Interviewer: A methionine sits in a loop of our target, Protein yippee-like from Pentapetalae, just beyond a pair of lysines.

The target sequence is: MAEFGGNPFYSCRNCLNPLAFQDDLLSKTFKAVSGDAYMFQYAMNIVLGRREEKKLMTGVYTIANIYCGKCGQELGWHYLRAHDPKQKYKEGNFILEKLKMIKEQY

The starting minibinder, 83 residues long, is: SEELKGKSVDELAEILLNSKKFKKNYKKFKKDFKKFKEKLEKIQSEIKSGEKNVIFDVGEGDGKSEDERSFLSELFNLIKLAN

Computed backbone of the complex, before any changes:
């Protein structure tokens, strides 16, 4: 098995704070107002905002906004709870807006 | 984008339904649109009001076909461009 390069990761576009590894990327098909958004299993160096219940296009969720832990930039949202069983796969995951990130390479 | 401004969700959907990508299956995609029309109108209203947490949360695991997700995603983009 060939081994070279590091584990690619995404950083805050505003301040370069590391946010998420590519190995934790689950989906690239979400959308936000800013454009494409990516779903990650884990995100690091973030601060979560107030918990809010929201009726979204696919159901009712408890979510929190995600902010960069270094610069405070709004980055996306975190699914705290999916109230519809069909949407449970989203629970616990982090949505980060593509335009708010920069992918870093080795 | 100027030609899109002021259009209703219905008008934007018709533009997309008549595009080459979706026209072949017009009836199917019109049915998909009708299922989500009210939610899409809410999304348009939220964008017009300046709401920053407008979320389009249809992903691969939501039990929708690739075609349906593509149509809804492109319609969302048209709504965004129009507002």
């Amino acid at each position: 098995m060939a081994e070279f390069g590091g584990n690619p990761f995404y950083s805050c576009r505003n301040c370069l704070n590391p946010l998420a590894f590519q190995d934790d990327l689950l989906s690239k098909t979400f959308k936000a107002v800013s454009g494409d958004a990516y779903m990650f299993q884990y995100a690091m160096n973030i601060v979560l905002g107030r918990r809010e219940e929201k009726k979204l296009m696919t159901g009712v969720y408890t979510i929190a906004n995600i902010y960069c832990g270094k610069c405070g930039q709004e980055l996306g949202w975190h699914y705290l709870r999916a109230h519809d069983p069909k949407q449970k796969y989203k629970e616990g995951n982090f949505i980060l807006e593509k335009l708010k990130m920069i992918k870093e390479q080795y | 984008s100027e030609e899109l401004k002021g259009k209703s969700v219905d008008e934007l959907a018709e533009i997309l339904l008549n595009s080459k990508k979706f026209k072949k299956n017009y009836k199917k995609f019109k049915k998909d649109f009708k299922k989500f029309k009210e939610k899409l109108e809410k999304i348009q209203s939220e964008i017009k009001s300046g709401e920053k947490n407008v979320i389009f949360d249809v992903g691969e695991g939501d039990g929708k076909s690739e075609d349906e997700r593509s149509f809804l995603s492109e319609l969302f983009n048209l709504i965004k461009l129009a507002n």

What kind of evidence do we have?

Designer: Every structure and binding effect here is predicted by computation, not measured.

Interviewer: What does K39Q+D57E+S73W do to the binder?

Designer: It is predicted to strengthen binding and becomes the current lead. The starting design has no reliable placement, but this candidate settles onto the target. Q39, in helix 2, rests against target K55 and M57. Loop residue E57 lies against target L56 and W77, hydrogen-bonds to T58 and Y79, and forms a salt bridge with K90. W73, in helix 3, covers target K31 and G35 and hydrogen-bonds to the A32 backbone. No single mutation can take the credit.

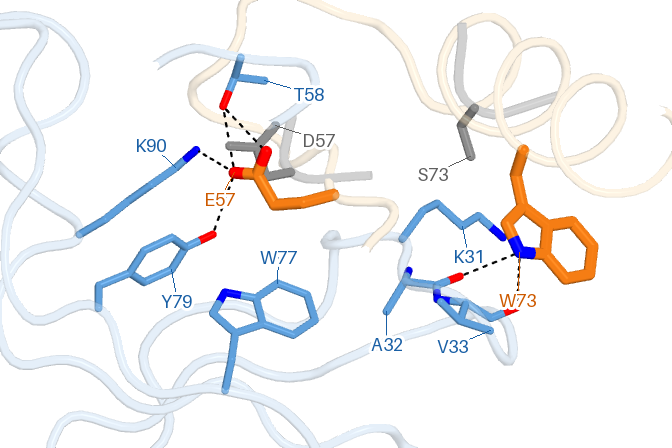
D57E+S73W near target K31, A32, T58, Y79 and K90, with old side chains gray, new ones orange and target residues blue. The close-ups each come from a single predicted structure, whose polar contacts are dashed; only those that persist from model to model count as bonds in the text.

Interviewer: And K42F, in helix 2?

Designer: Predicted affinity increases, so F42 is kept. The lysine only grazes target K55, whereas phenylalanine lies against it, plausibly replacing charge repulsion with nonpolar contact. Binder E46 and E66 also gain salt bridges to target K54 and K31, respectively.

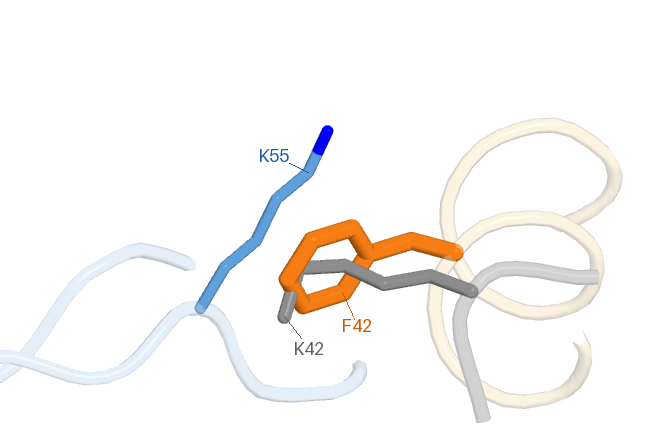
K42F beside target K55.

Interviewer: What about D67E, in helix 3?

Designer: It is predicted to weaken binding and is dropped. Neither side chain makes lasting contact with the target, so the contacts do not explain this.

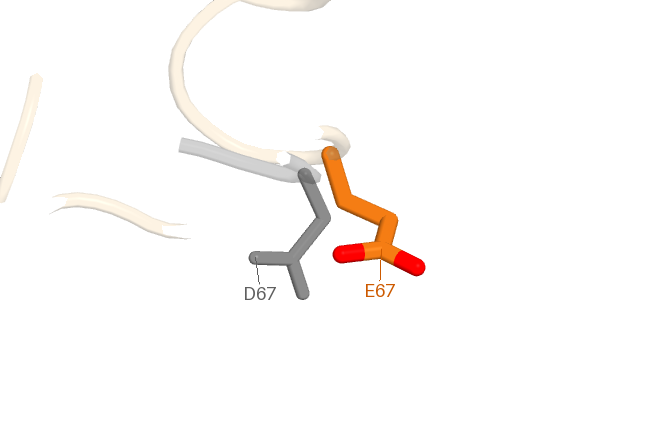
D67E, with no target residue close enough to show.

Interviewer: How does F36M+Q39M+D62W fare?

Designer: Predicted affinity falls sharply, and the binder's placement becomes uncertain. In the current lead, F36 and Q39 touch target M57, while loop residue D62 hydrogen-bonds to target Y89 and pairs with K90. Tryptophan cannot supply that negative charge, though any of these mutations could contribute.

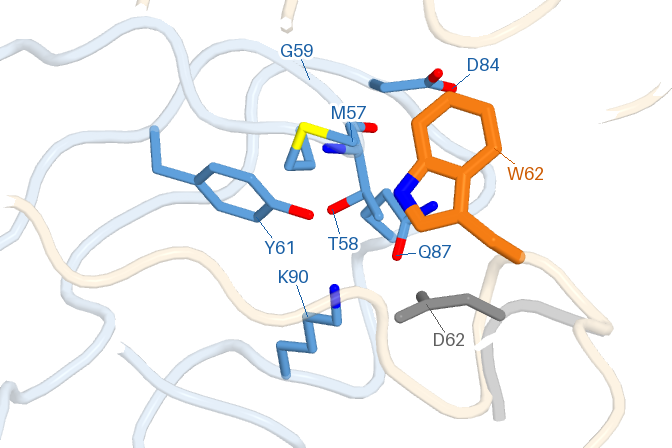
D62W laid onto the earlier design's pose, near target T58, Q87 and K90.

Interviewer: What happens with F42W+N53E+W73Y?

Designer: Binding is predicted to weaken greatly. W42 hardly reaches target K55. Loop residue N53 gives up hydrogen bonds to target E52 and N65, and its replacement pairs with K54 but sits near E52 and E74, which probably repel it. Binder E46 loses its own bridge to K54. Y73 still covers target K31 and G35, but bonds to the backbone of G35 instead of A32 and V33.

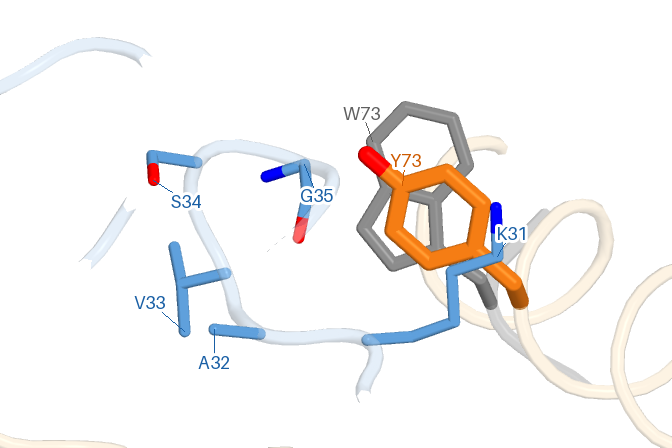
W73Y beside target K31 through G35.

Interviewer: And F36L+F42W+I43V, all in helix 2?

Designer: A large decrease in predicted affinity follows, with no dependable binding arrangement. In the current lead, F36 and I43 touch target M57, and F42 touches K55. The replacements are all hydrophobic, which suggests that shape matters too.

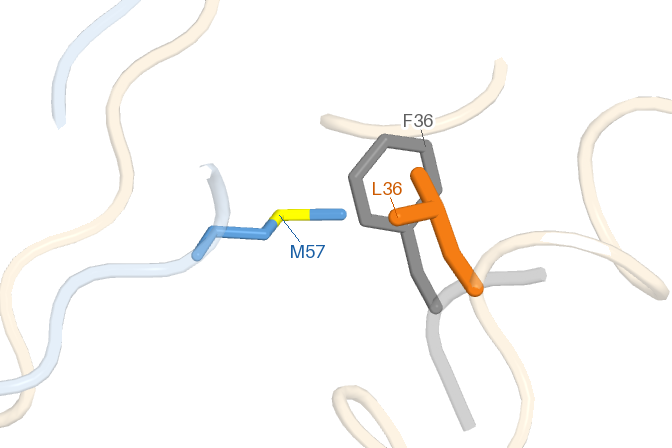
F36L beside target M57.

Interviewer: What of F36V+F42Y+E57H?

Designer: This candidate is predicted to bind far more weakly. It adopts a different pose, with V36 and Y42 away from the target. H57 touches target L48, and the glutamate's network with T58, Y79 and K90 is gone. Disturbing several anchors together may explain the move.

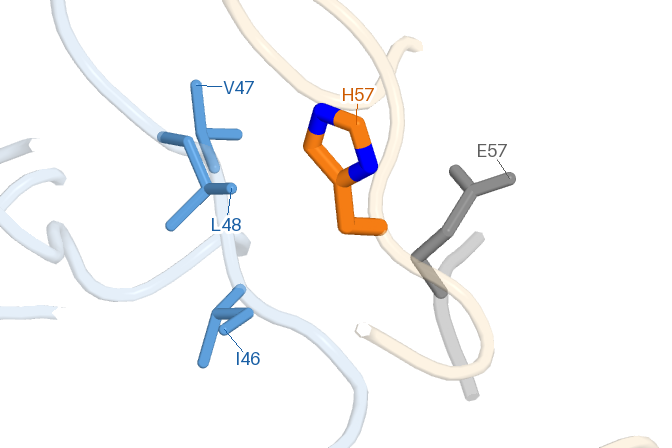
E57H near target I46, V47 and L48, with the old binder laid onto the new pose.

Interviewer: How about L40I+V58F+E60D?

Designer: Predicted affinity drops steeply. Position 40 still touches target M57. In the binder loop, F58 keeps the backbone hydrogen bond to target K31 and adds contact with M57 and T58, while D60 bonds to S27 and T29 but no longer rests against T29. Elsewhere, binder E46 loses its salt bridge and N53 its side-chain hydrogen bonds, which may outweigh the gains.

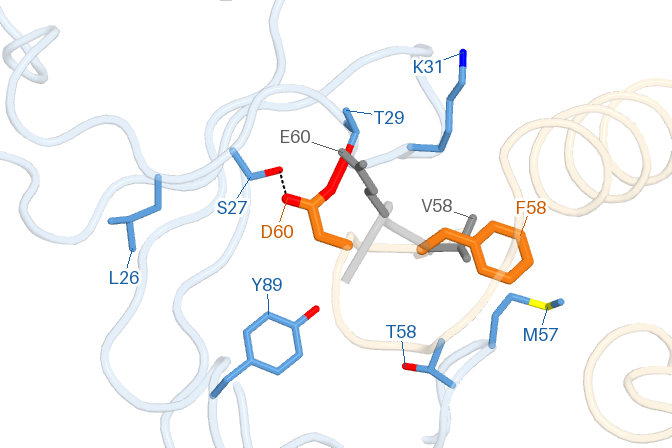
V58F+E60D near target S27, T29, K31, M57 and T58.

Interviewer: What does E57D+S70D+A82S do?

Designer: It is predicted to weaken binding substantially. The shorter D57 keeps most of the glutamate's partners, D70 in helix 3 gains a salt bridge to target K31, and position 82 stays off the interface. However, binder E66 loses its bridge to K31, and binder E46 and I55 lose contact with target K54. The cost may lie there.

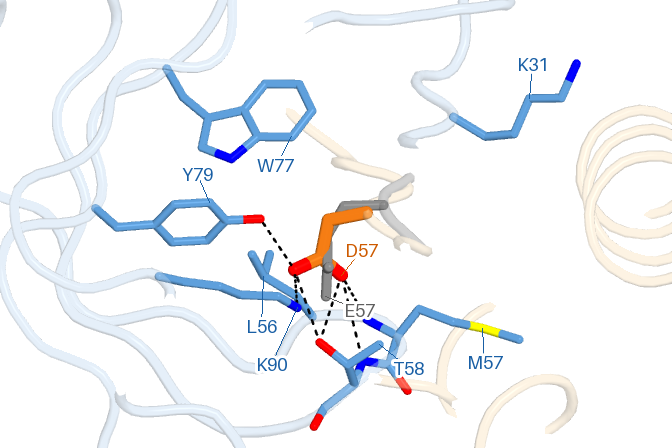
E57D among target L56, T58, W77, Y79 and K90.

Interviewer: And F56Y+F76Y?

Designer: Modelled binding is much weaker. Loop residue 56 keeps target K31 and M57 but loses A32, and residue 76, in helix 3, now only skims target V33. The added hydroxyls may suit these nonpolar contacts poorly. Binder E46 and N53 also lose polar contacts. The current lead remains K39Q+K42F+D57E+S73W.

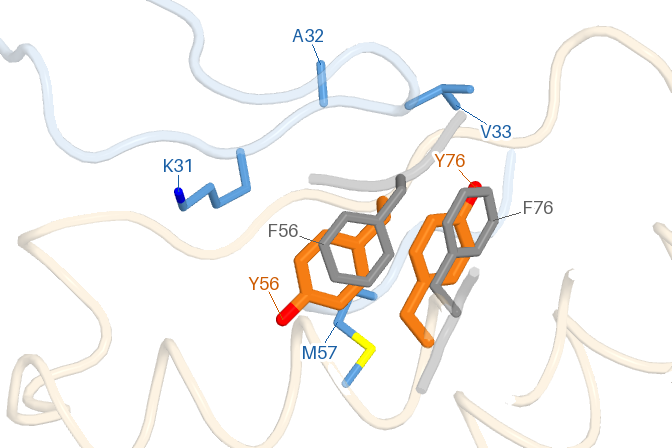
F56Y+F76Y near target K31, A32, V33 and M57.

Interviewer: What about V54I+G59S, in the binder loop?

Designer: Predicted affinity increases greatly, making this the current lead. Position 54 only brushes target V33 either way. G59 has little contact with target T29 and F30, whereas serine sits against F30 and hydrogen-bonds to Y89. That makes serine the likelier contributor, though this pair alone cannot establish it. The gain comes despite binder E66 losing its salt bridge.

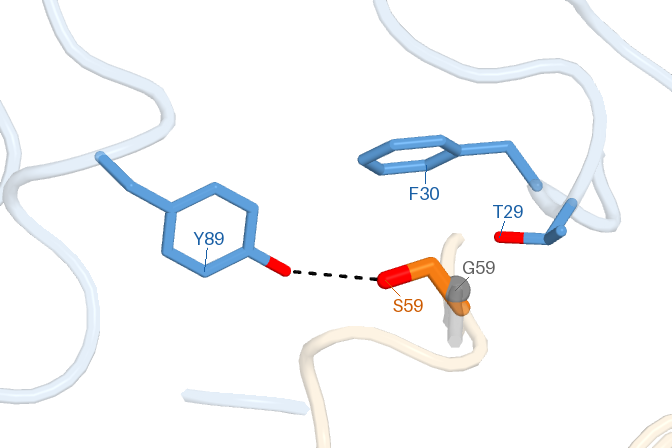
G59S near target T29, F30 and Y89.

Interviewer: How does F42Y fare alone?

Designer: Predicted affinity decreases, so phenylalanine stays. Both rings lie against target K55, and binder V58 gains contact with target M57. The contacts offer no clear reason for the decline.

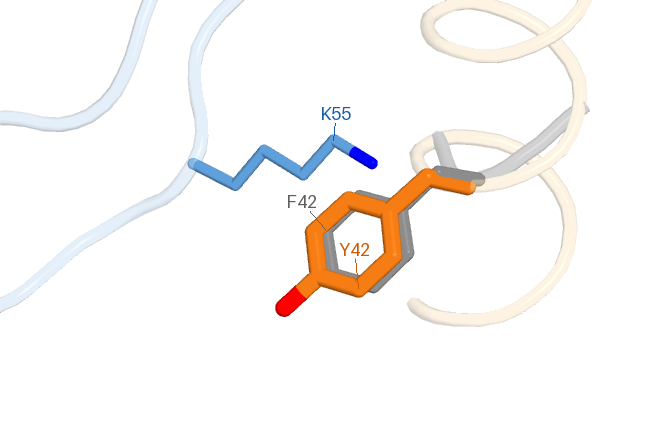
F42Y beside target K55.

Interviewer: And the reversal S59G?

Designer: It is predicted to weaken binding greatly. The hydrogen bond to target Y89 disappears and contact with F30 fades, although binder E66 regains its bridge. Because binder I54 remains, this isolates the serine's value, which probably comes from those contacts.

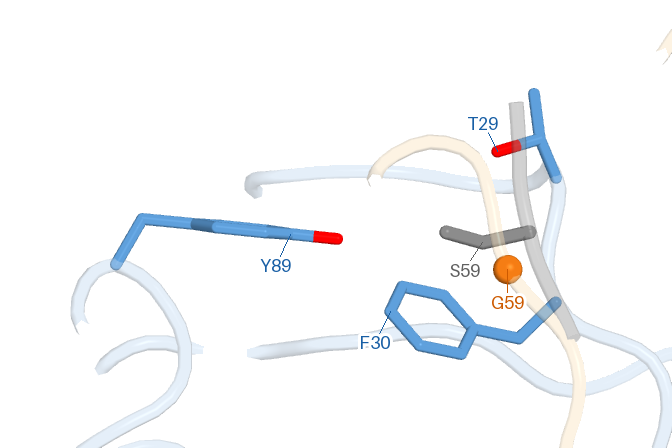
S59G near target T29, F30 and Y89.

Interviewer: What happens with F36Q+S59G?

Designer: Expected affinity is far below the current lead's. Q36 still touches target M57, but the serine's contacts are lost, and binder I55 and E60 no longer rest against target K54 and T29. New contacts elsewhere do not make up the difference. Since S59G is costly alone, the effect of F36Q is unclear.

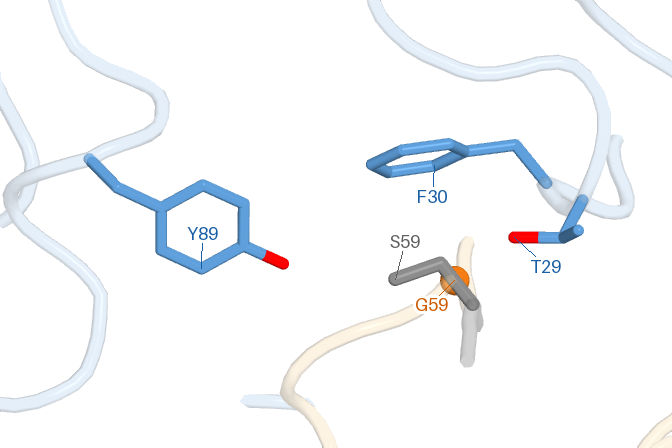
S59G in this candidate, near target T29, F30 and Y89.

Interviewer: And Q39M alone?

Designer: Binding is predicted to weaken sharply, so glutamine stays. Methionine reaches target K55 and L56 as well as M57, but binder E46 loses its bridge to target K54, and binder E57 its bond to the M57 backbone. The extra nonpolar contact seems to come at the expense of polar ones.

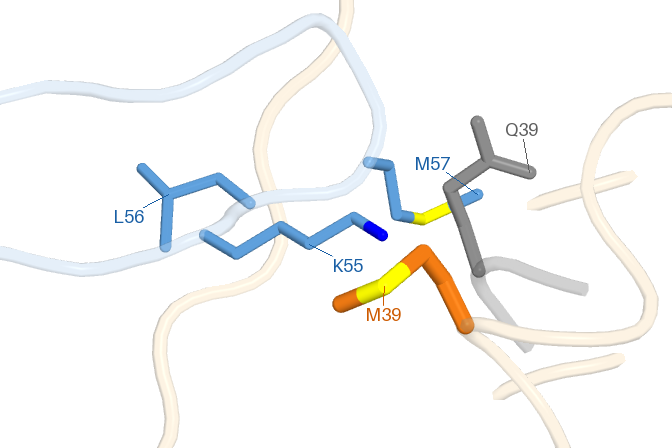
Q39M beside target K55, L56 and M57.

Interviewer: What does F56W+D62Q+W73T do?

Designer: Predicted affinity decreases greatly, and the candidate cannot be placed reliably. The mutations enlarge a ring lying against target K31, A32 and M57, remove the charge paired with K90, and shrink the side chain covering K31 and G35. Their effects cannot be separated.

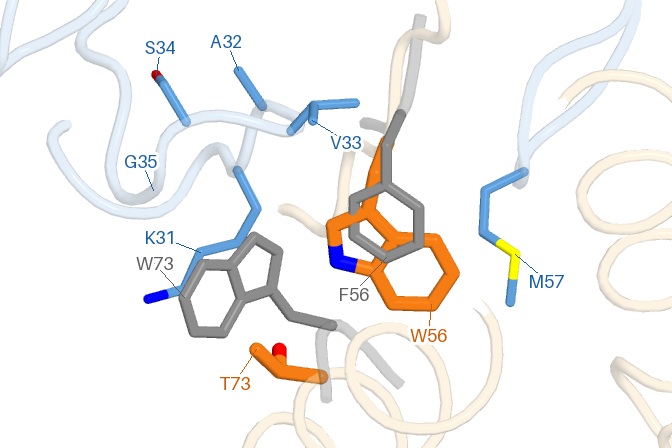
F56W+W73T near target K31 through G35 and M57.

Interviewer: Which design is best overall?

Designer: The one carrying K39Q+K42F+V54I+D57E+G59S+S73W. It has a confidently modelled interface and is predicted to bind far more strongly than the start.

Its sequence is: SEELKGKSVDELAEILLNSKKFKKNYKKFKKDFKKFKEQLEFIQSEIKSGEKNIIFEVSEGDGKSEDERSFLWELFNLIKLAN

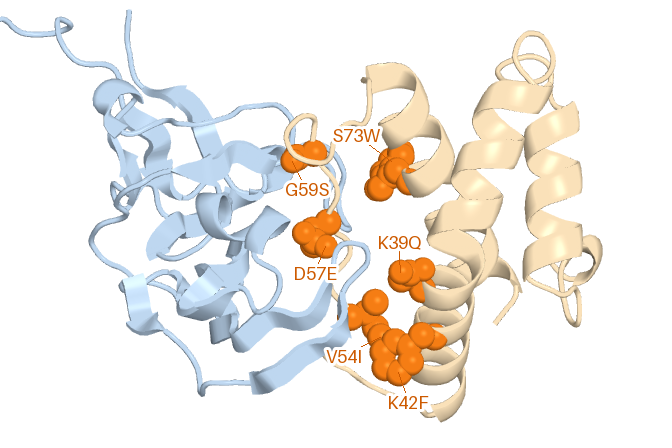
The whole final complex, with the target pale blue, the binder pale orange and side chains that differ from the start as orange spheres.

Interviewer: What does this target want from a binder?

Designer: The predictions favor surrounding target M57 with the binder's hydrophobic F36, L40, I43 and F56, alongside glutamine rather than methionine at 39. They favor phenylalanine at 42 against target K55, over lysine or tyrosine, and serine rather than glycine at 59, reaching target F30 and Y89. Single mutations support the choices at 39, 42 and 59.

The rest is inferred from contacts and combined mutations. Acidic side chains at binder 57 and 62 pair with target K90 and hydrogen-bond to nearby tyrosines. Aromatic W73 and F76 cover the target loop from K31 to G35, while binder V58 bonds backbone to backbone with K31. Binder E46, N53 and I55 hold the region around target K54.

The predictions disfavor combinations that resize the aromatic anchors or remove those acidic charges, and mutations that add local contact while breaking the bridge from binder E46 to target K54.